# Reshaping a nanobody against a CopY family regulator

Our target was a CopY family transcriptional regulator from Actinomycetes, possibly just one domain of it.

Here is its sequence: MRPFGELEAEIMRVVWQSEEPLTARSLTDRLAEQRPLAVTTVMTITERLREKGWLTRAKDGRSFRYSAARSADDYTADLMSRALEASTDPANALARFAGRLSSQEAAALREALNQSPPDSAATDRR

And here is the starting nanobody: EVQLVESGGGLVQPGGSLRLSCAASGFTFRFYPMGWFRQAPGQEREFVAWIRWPNGKTYYSDSAKGRFTISRDNAKNTVYLQMNSLKPEDTGVYFCAKARGNPQSWVGPNSWGQGTQVTVSS

Co-folded model of the target and the binder:
Amino acid sequence: MRPFGELEAEIMRVVWQSEEPLTARSLTDRLAEQRPLAVTTVMTITERLREKGWLTRAKDGRSFRYSAARSADDYTADLMSRALEASTDPANALARFAGRLSSQEAAALREALNQSPPDSAATDRR
Amino acid sequence: EVQLVESGGGLVQPGGSLRLSCAASGFTFRFYPMGWFRQAPGQEREFVAWIRWPNGKTYYSDSAKGRFTISRDNAKNTVYLQMNSLKPEDTGVYFCAKARGNPQSWVGPNSWGQGTQVTVSS
């Protein structure tokens, strides 16, 4: 049910925090502190993420540089939607979630609900 | 609205030089990493150069290293690409690009200007 496996999620976290497009080697180097992986494994996973629409690539000689295609907020929204779909009582789950919001978060949610619904399949266009 | 307008392309002989400019508006320019990509017809888009905020660190494709220099002028909201020792393989449309998002979640660009054509031929 999750959109990402554990390694996919770790790679996306690194990409989302990077100010520059990353090669598989630079991704591997950044991951090595917490999870040493072969570059070939990172290459396979990054291509899988690209095929799933989470990364884009551009050529850099014989390799590729990757950037996020969708935001971390898009991923969080996907998780929230899946959690709600799994709930036996979605209305109660939403009420409990809303009760945990800060005043600022509640105001933001009210504003978003008064707008057109977010495009659940689209990338962040802003 | 974010607008990126590329200029400075043209026809040049091998070994020549060009300086591309990207005039940016609609966002707080100095807070965003920016770069250049290029694309020839029927080819996949190719990374050329990137410049980070805030420290201005630069990154280059293997094909651009030693020949191209990316820079930015925050007072003029402009990114430059100085291209020297141009080769026929550098021919293509050059696009300026801006990262989207924020320091916690950077996302690659999903909109591009019309680009500026660079043609390197004898």
């Amino acid at each position: 049910m999750r959109p990402f496996g554990e390694l996919e999620a770790e790679i996306m976290r690194v990409v989302w925090q990077s100010e520059e497009p990353l090669t598989a080697r630079s991704l591997t180097d950044r991951l090595a502190e917490q999870r040493p992986l072969a570059v070939t494994t990172v290459m396979t996973i990054t291509e899988r993420l690209r095929e799933k629409g989470w990364l884009t690539r551009a050529k850099d000689g014989r390799s590729f540089r990757y950037s996020a295609a969708r935001s971390a907020d898009d991923y969080t929204a996907d998780l929230m939607s899946r959690a709600l779909e799994a709930s036996t009582d979605p209305a109660n789950a939403l009420a409990r979630f809303a009760g945990r919001l800060s005043s600022q978060e509640a105001a933001a949610l009210r504003e978003a609900l008064n707008q057109s619904p977010p495009d659940s399949a689209a990338t962040d266009r802003r | 609205e974010v607008q990126l307008v590329e200029s400075g392309g043209g026809l040049v002989q091998p070994g020549g030089s060009l300086r591309l400019s990207c005039a940016a508006s609609g966002f707080t320019f100095r807070f965003y990493p920016m770069g250049w990509f290029r694309q020839a017809p029927g080819q996949e888009r190719e990374f050329v150069a990137w410049i980070r905020w805030p420290n201005g660190k630069t990154y280059y494709s293997d094909s651009a290293k030693g020949r191209f220099t990316i820079s930015r002028d925050n007072a003029k909201n402009t990114v430059y690409l100085q291209m020297n020792s141009l080769k026929p393989e550098d021919t293509g449309v050059y696009f300026c690009a801006k990262a989207r998002g924020n320091p916690q979640s950077w996302v690659g660009p999903n909109s591009w200007g019309q680009g500026t054509q660079v043609t390197v031929s004898s």

We number residues sequentially along each chain, without an antibody scheme. The site took in a helix end at target W16 and Q17, and the following loop with its acidic E19 and E20. Alongside lay target strands carrying R57 to D60 and R65 to A68, then a loop leading into the helix at A72.

The nanobody began with CDR1 and CDR2 against the acidic loop, its framework against the strands, and CDR3 reaching from target W16 to A68. None of these binders was made or tested, so every structure and outcome is a prediction.

## Trial 1: P54S+W106N

We begin with P54S+W106N, which ranked far worse than the starting design. Binder W106, in CDR3, had made a backbone hydrogen bond with target W16 and rested against S18 and E19. Binder P54, in CDR2, had only grazed target E19. The variant could not be placed reliably, perhaps because asparagine offers much less packing surface than tryptophan.

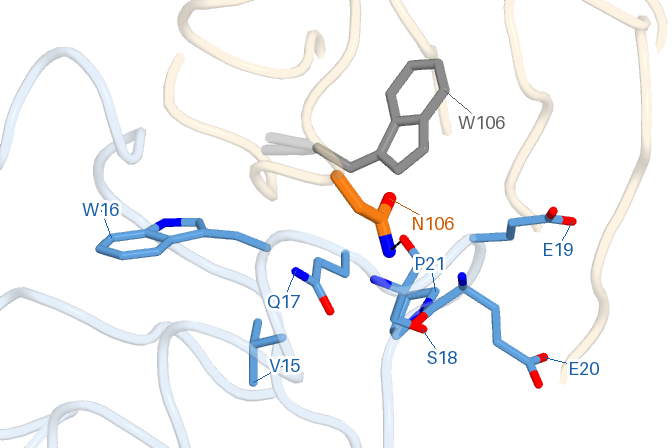
W106N near target W16, S18 and E19, with the old side chain gray, the new one orange and target residues blue. These views use one predicted model apiece and draw its polar contacts as dashes; the discussion ignores those that don't recur across predictions.

## Trial 2: W106N+P109I+N110D

W106N+P109I+N110D was also predicted to weaken binding greatly, so the start remained the current lead. No dependable binding arrangement emerged. Binder P109 and N110 had made no lasting target contact, so suspicion fell again on the lost tryptophan, although replacing a proline could also have reshaped CDR3.

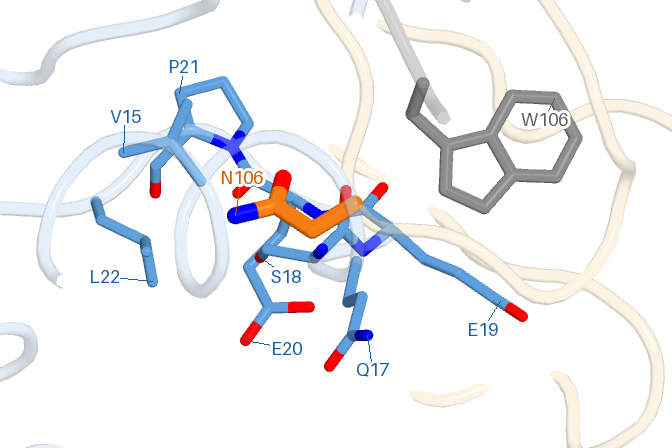
W106N overlaid on the earlier pose, near target Q17, S18 and E19.

## Trial 3: R30K+P54S+G101S

R30K+P54S+G101S ranked far better and became the current lead. Where proline had only brushed target E19, binder S54 now hydrogen-bonded to it through both backbone and side chain. Serine has an amide hydrogen and a hydroxyl to offer a carboxylate, and proline has neither. Binder W53 also settled against target E19, while binder F47 lost its packing with target D60.

Binder positions 30, in CDR1, and 101, in CDR3, had no consistent contact before or after. That made P54S the likeliest contributor, though it was not isolated. Notice that the same swap had not compensated for W106N earlier.

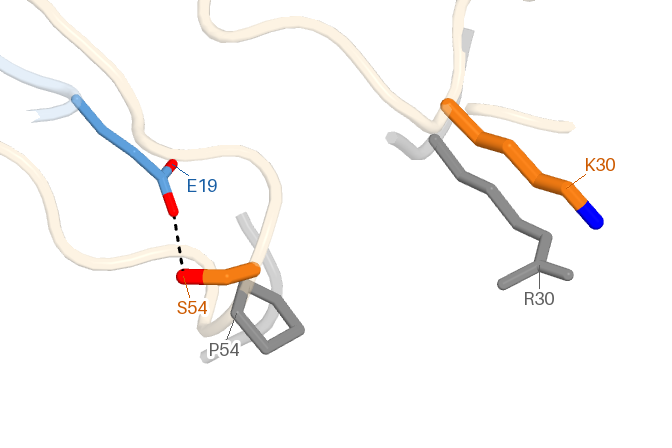
P54S and R30K, shown with target E19.

## Trial 4: R100W+V107Y

Against this new lead, R100W+V107Y was far inferior by the score. Both swaps put aromatic rings into CDR3, and the model found no convincing complex. Binder R100 had merely skimmed target A69 and R70, whereas binder V107 had nestled against target A69 and S71. Tyrosine may have been too large for that spot.

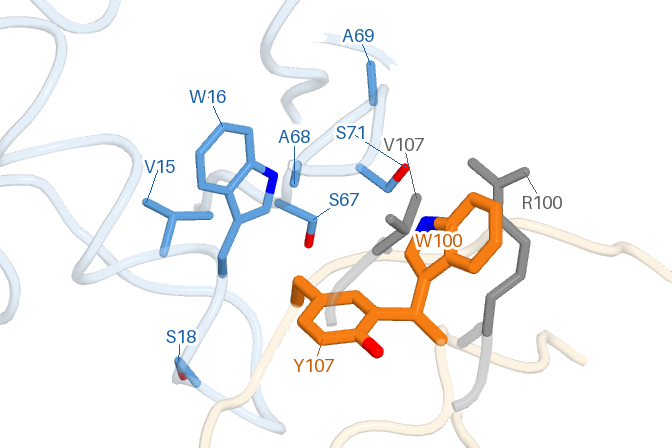
R100W+V107Y overlaid on the earlier pose, near target W16, A69 and S71.

## Trial 5: N102T+W106N+P109I

Predicted affinity was much lower with N102T+W106N+P109I. Binder N102 and P109 had been at the fringe, just reaching target D73 and S67 respectively. Binder W106 had lain against target S18 and E19, so its ring seemed the greater loss, but the new placement was too uncertain to confirm that.

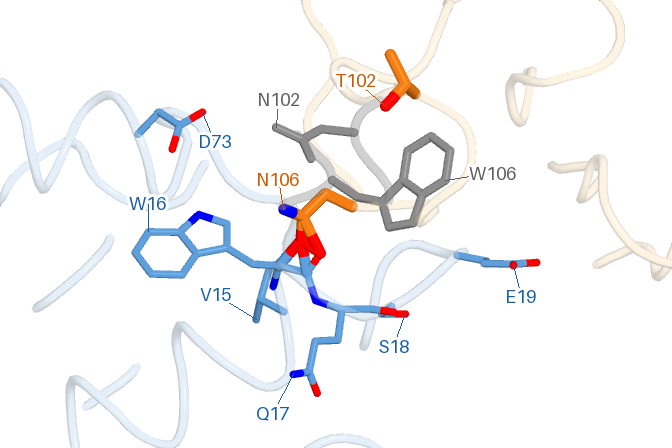
W106N and N102T, with target W16, S18, E19 and D73.

## Trial 6: W50V+S105D+V107Y

W50V+S105D+V107Y was computed to be highly unfavorable. Binder W50, in CDR2, had hydrogen-bonded to the backbone of target E19 and covered E20 and P21. Valine has neither that donor nor that reach. Binder S105 had touched target W16 and bonded to the backbone of A72, where a carboxylate might fit poorly. With binder V107 enlarged too, and no reliable complex, we cannot divide the blame.

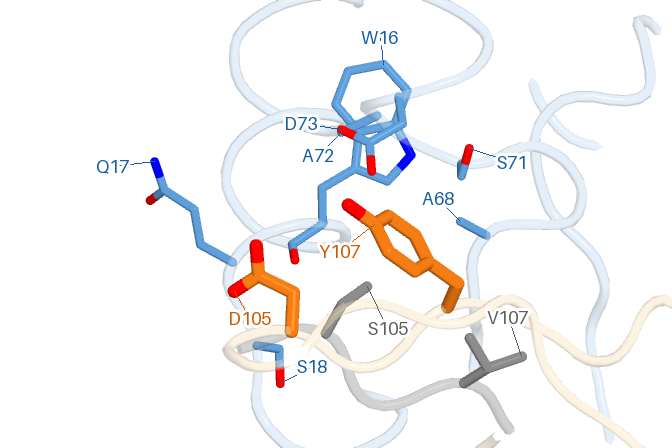
V107Y and S105D, with target W16, S71 and A72.

## Trial 7: K30S+W53S+G108S

Next came K30S+W53S+G108S, which ranked far worse than the current lead. Binder K30 had no regular partner, but binder W53 had leaned on target E19 and bonded to it through the backbone. In CDR3, binder G108 had made a backbone-to-backbone hydrogen bond with target A68. Either contact could have suffered, as the variant found no clear position on the target.

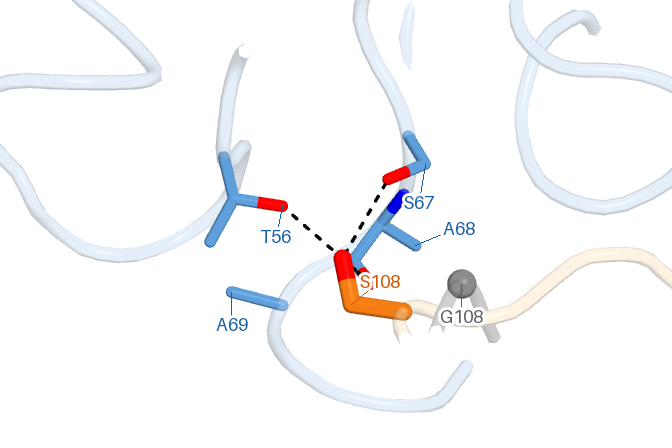
G108S beside target T56, S67, A68 and A69.

## Trial 8: W53S+G108S

W53S+G108S, with binder K30 retained, was still predicted to weaken binding sharply. So the loss did not require K30S. Again there was no trustworthy complex to inspect, but consider the glycine. Having no side chain may have let binder G108 approach target A68 closely, and even serine could have obstructed that approach.

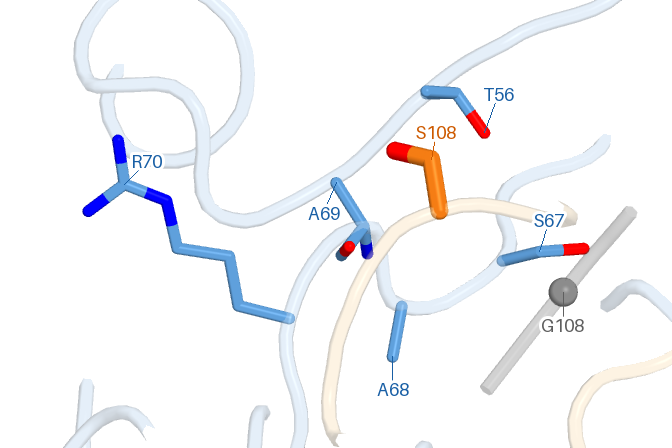
G108S overlaid on the earlier pose, beside target S67 to R70.

## Trial 9: P33R+S54I

P33R+S54I proved far inferior by the score and could not be positioned with confidence. Binder P33, in CDR1, had sat against target E19. You might expect arginine to suit a glutamate, but its length may have crowded the site. Meanwhile, isoleucine removed the binder S54 hydroxyl that had bonded to the same glutamate.

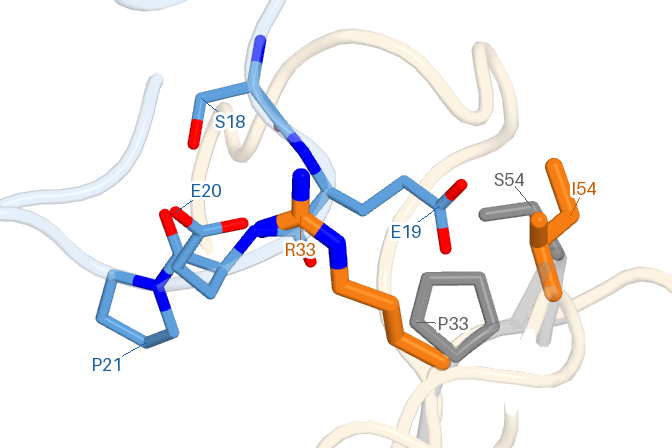
P33R+S54I overlaid on the earlier pose, near target S18 to P21.

## Trial 10: W53S+N55D

With W53S+N55D, predicted affinity was higher, and both swaps joined R30K+P54S+G101S in the current lead. Binder S53 kept the backbone hydrogen bond to target E19 and replaced tryptophan's packing with a side-chain hydrogen bond. A hydroxyl plausibly suited that carboxylate better than a ring did.

Binder position 55, also in CDR2, made no steady contact either way, though an indirect effect remained possible. Since W53S was accommodated here, G108S became the likelier culprit in trials 7 and 8.

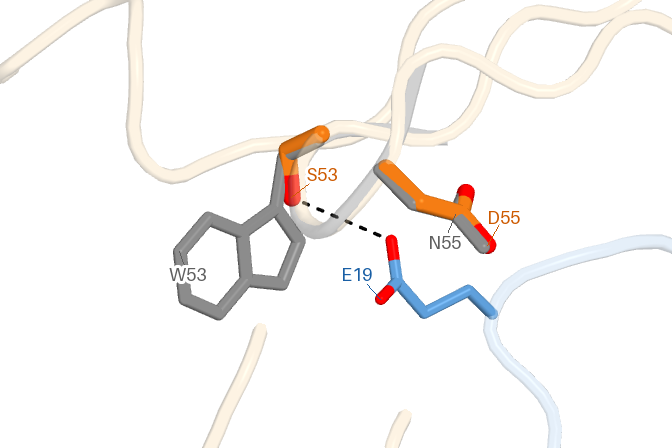
W53S+N55D, shown with target E19.

## Trial 11: W50M+Q104Y+W106N

W50M+Q104Y+W106N ranked far worse than the updated lead. Binder W50 had covered target E19 to P21, and binder W106 had covered target Q17 to E19. Removing both rings probably stripped much of the packing around that loop. Binder Q104, in CDR3, had hardly reached target W16, and without a credible complex, tyrosine's effect there was unknown.

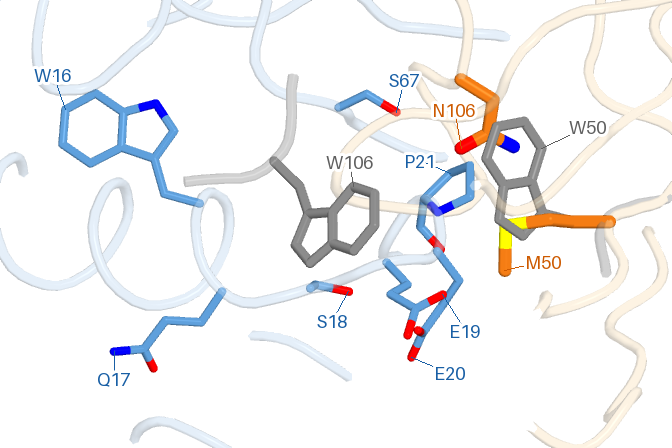
W106N and W50M overlaid on the earlier pose, near target W16 to P21.

## Trial 12: P33T+Y59H+G108E

P33T+Y59H+G108E was computed to be strongly unfavorable and left the binding mode unresolved. Binder P33 had touched target E19, while binder Y59, in CDR2, had both packed against target E20 and hydrogen-bonded to it. The shorter histidine might not have reached. Glutamate at binder position 108 also brought bulk and charge to the backbone contact with target A68.

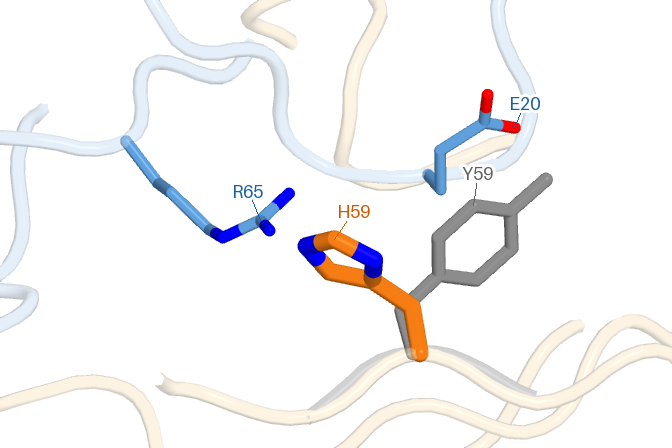
Y59H overlaid on the earlier pose, with target E20 and R65.

## Trial 13: W106E+G108S+P109L

Predicted affinity fell steeply with W106E+G108S+P109L, and no secure fit was found. An acid replaced the binder tryptophan beside target E19, which could have added repulsion to lost packing. The other swaps altered the binder's glycine at target A68 and its proline near target S67, possibly disturbing the shape of CDR3.

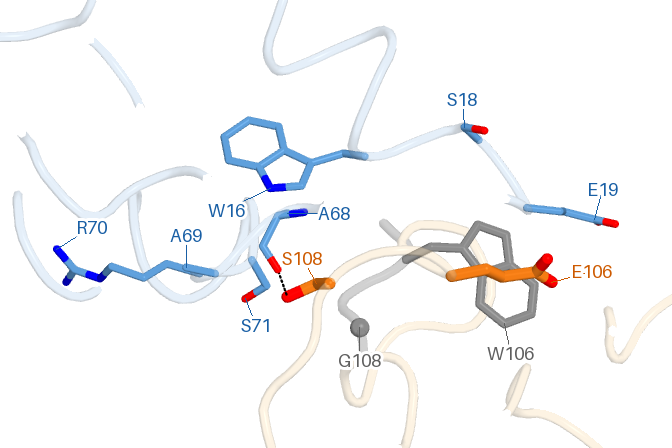
W106E and G108S, with target W16, E19 and A68.

## Trial 14: Y59H+G108E

Y59H+G108E was far inferior to the current lead by the score. This was trial 12 with binder P33 preserved, and keeping it did not restore a believable complex. The trouble could have come from losing tyrosine's bond to target E20, from crowding target A68, or from both.

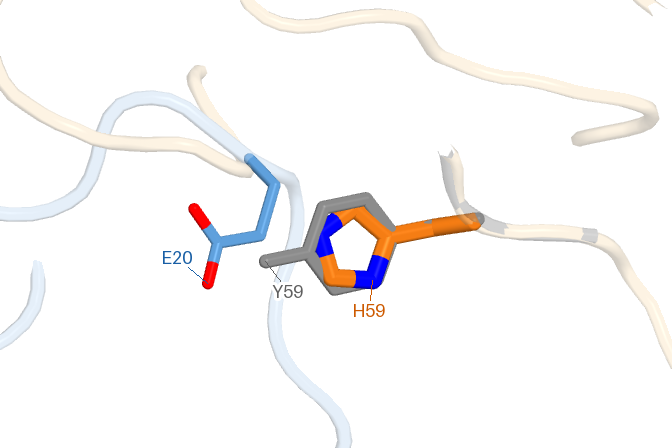
Y59H overlaid on the earlier pose, beside target E20.

## Trial 15: S53E+W106N+G108I

S53E+W106N+G108I was predicted to weaken binding severely. Binder S53 had donated hydrogen bonds to target E19, whereas glutamate would confront it with a like charge. CDR3 also lost its tryptophan and gained a branched side chain next to target A68. Each was a plausible cause, and the uncertain structure could not separate them.

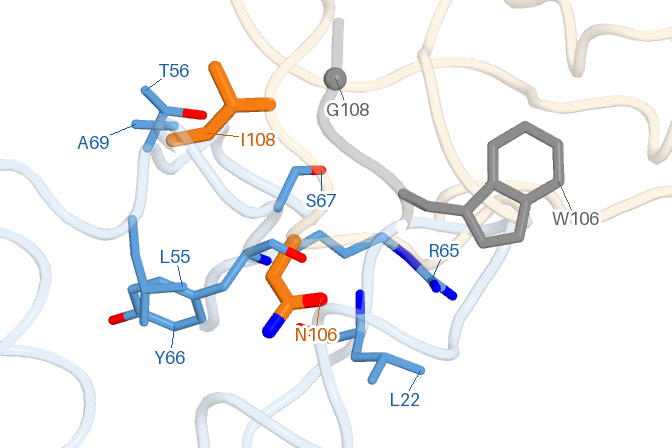
W106N and G108I overlaid on the earlier pose, with target R65, S67 and A69.

## Trial 16: R52N+Y59F+P109M

R52N+Y59F+P109M ranked far worse, with no well-defined complex. Binder R52, in CDR2, had formed a salt bridge with target E20, and binder Y59 had hydrogen-bonded to the same residue. Asparagine removed the charge and phenylalanine the hydroxyl, probably leaving that glutamate poorly partnered. Binder P109 had only brushed target S67, but its replacement may have mattered too.

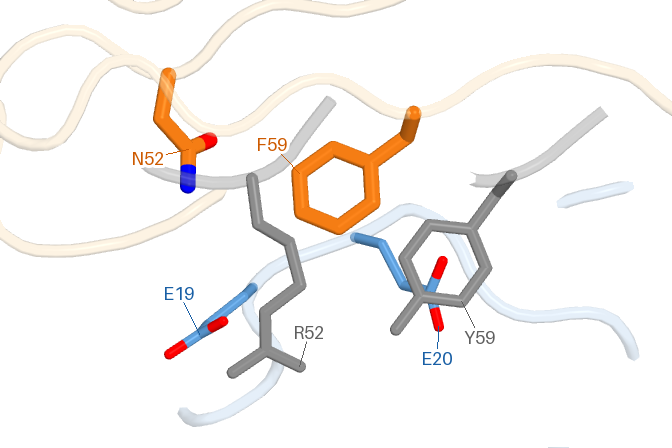
Y59F and R52N, with target E19 and E20.

## Trial 17: S53K+W106H+P109H

S53K+W106H+P109H was computed to be very unfavorable, so the current lead stood. Lysine offered a positive charge near target E19 but gave up serine's short-range hydroxyl bond. Histidine kept a ring at binder position 106, though perhaps too small and polar to cover target Q17 to E19. With binder P109 also changed and the placement doubtful, these remained inferences.

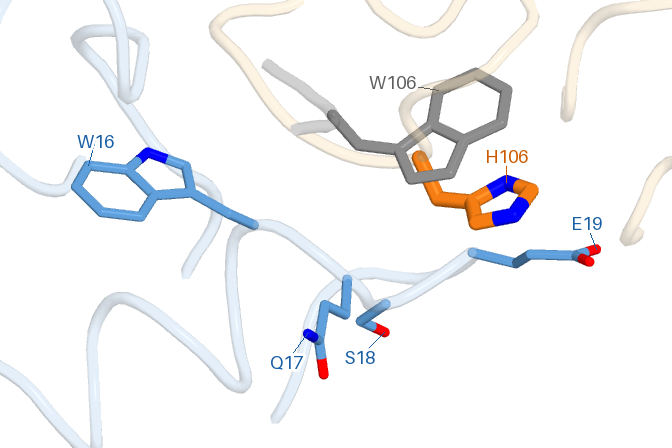
W106H beside target W16 to E19.

## The resulting design: R30K+W53S+P54S+N55D+G101S

The best design came from trial 10 and carried the swaps of trial 3. It ranked far better than the start, and its interface was predicted with moderate confidence.

Here is its sequence: EVQLVESGGGLVQPGGSLRLSCAASGFTFKFYPMGWFRQAPGQEREFVAWIRSSDGKTYYSDSAKGRFTISRDNAKNTVYLQMNSLKPEDTGVYFCAKARSNPQSWVGPNSWGQGTQVTVSS

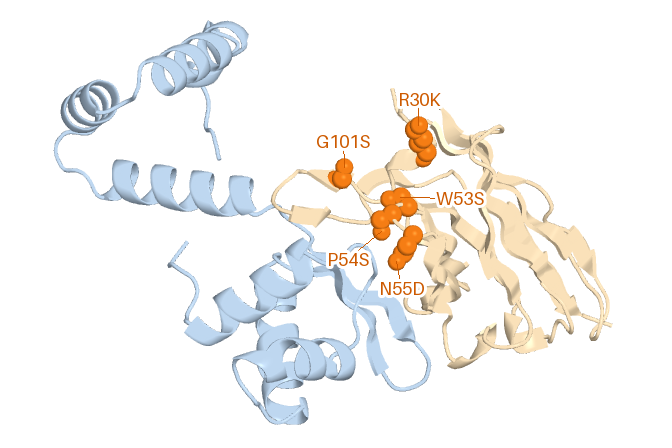
The whole final complex, with the target pale blue, the binder pale orange and side chains that differ from the start as orange spheres.

## What this target wants from a binder

So what did the predictions favor? Around target E19, they favored small hydrogen-bond donors, the serines at binder positions 53 and 54, with binder P33 and W50 providing packing. At target E20, the best design kept the positive charge of binder R52 and the hydroxyl of binder Y59.

In the binder's CDR3, the predictions favored a broad aromatic ring at 106, a compact hydrophobic side chain at 107 and glycine at 108, with backbone hydrogen bonds to target W16 and A68. The framework added a salt bridge from binder E44 to target R57 and backbone bonds from binder R45 and F47 to target K59, though no trial probed these.

Every swap came in company, so the cautions are inferred from patterns. The predictions favored designs that avoided replacing binder W50 or W106, enlarging V107, giving position 108 a side chain, putting a long charged residue at 53, or taking away the polar partners of target E19 and E20.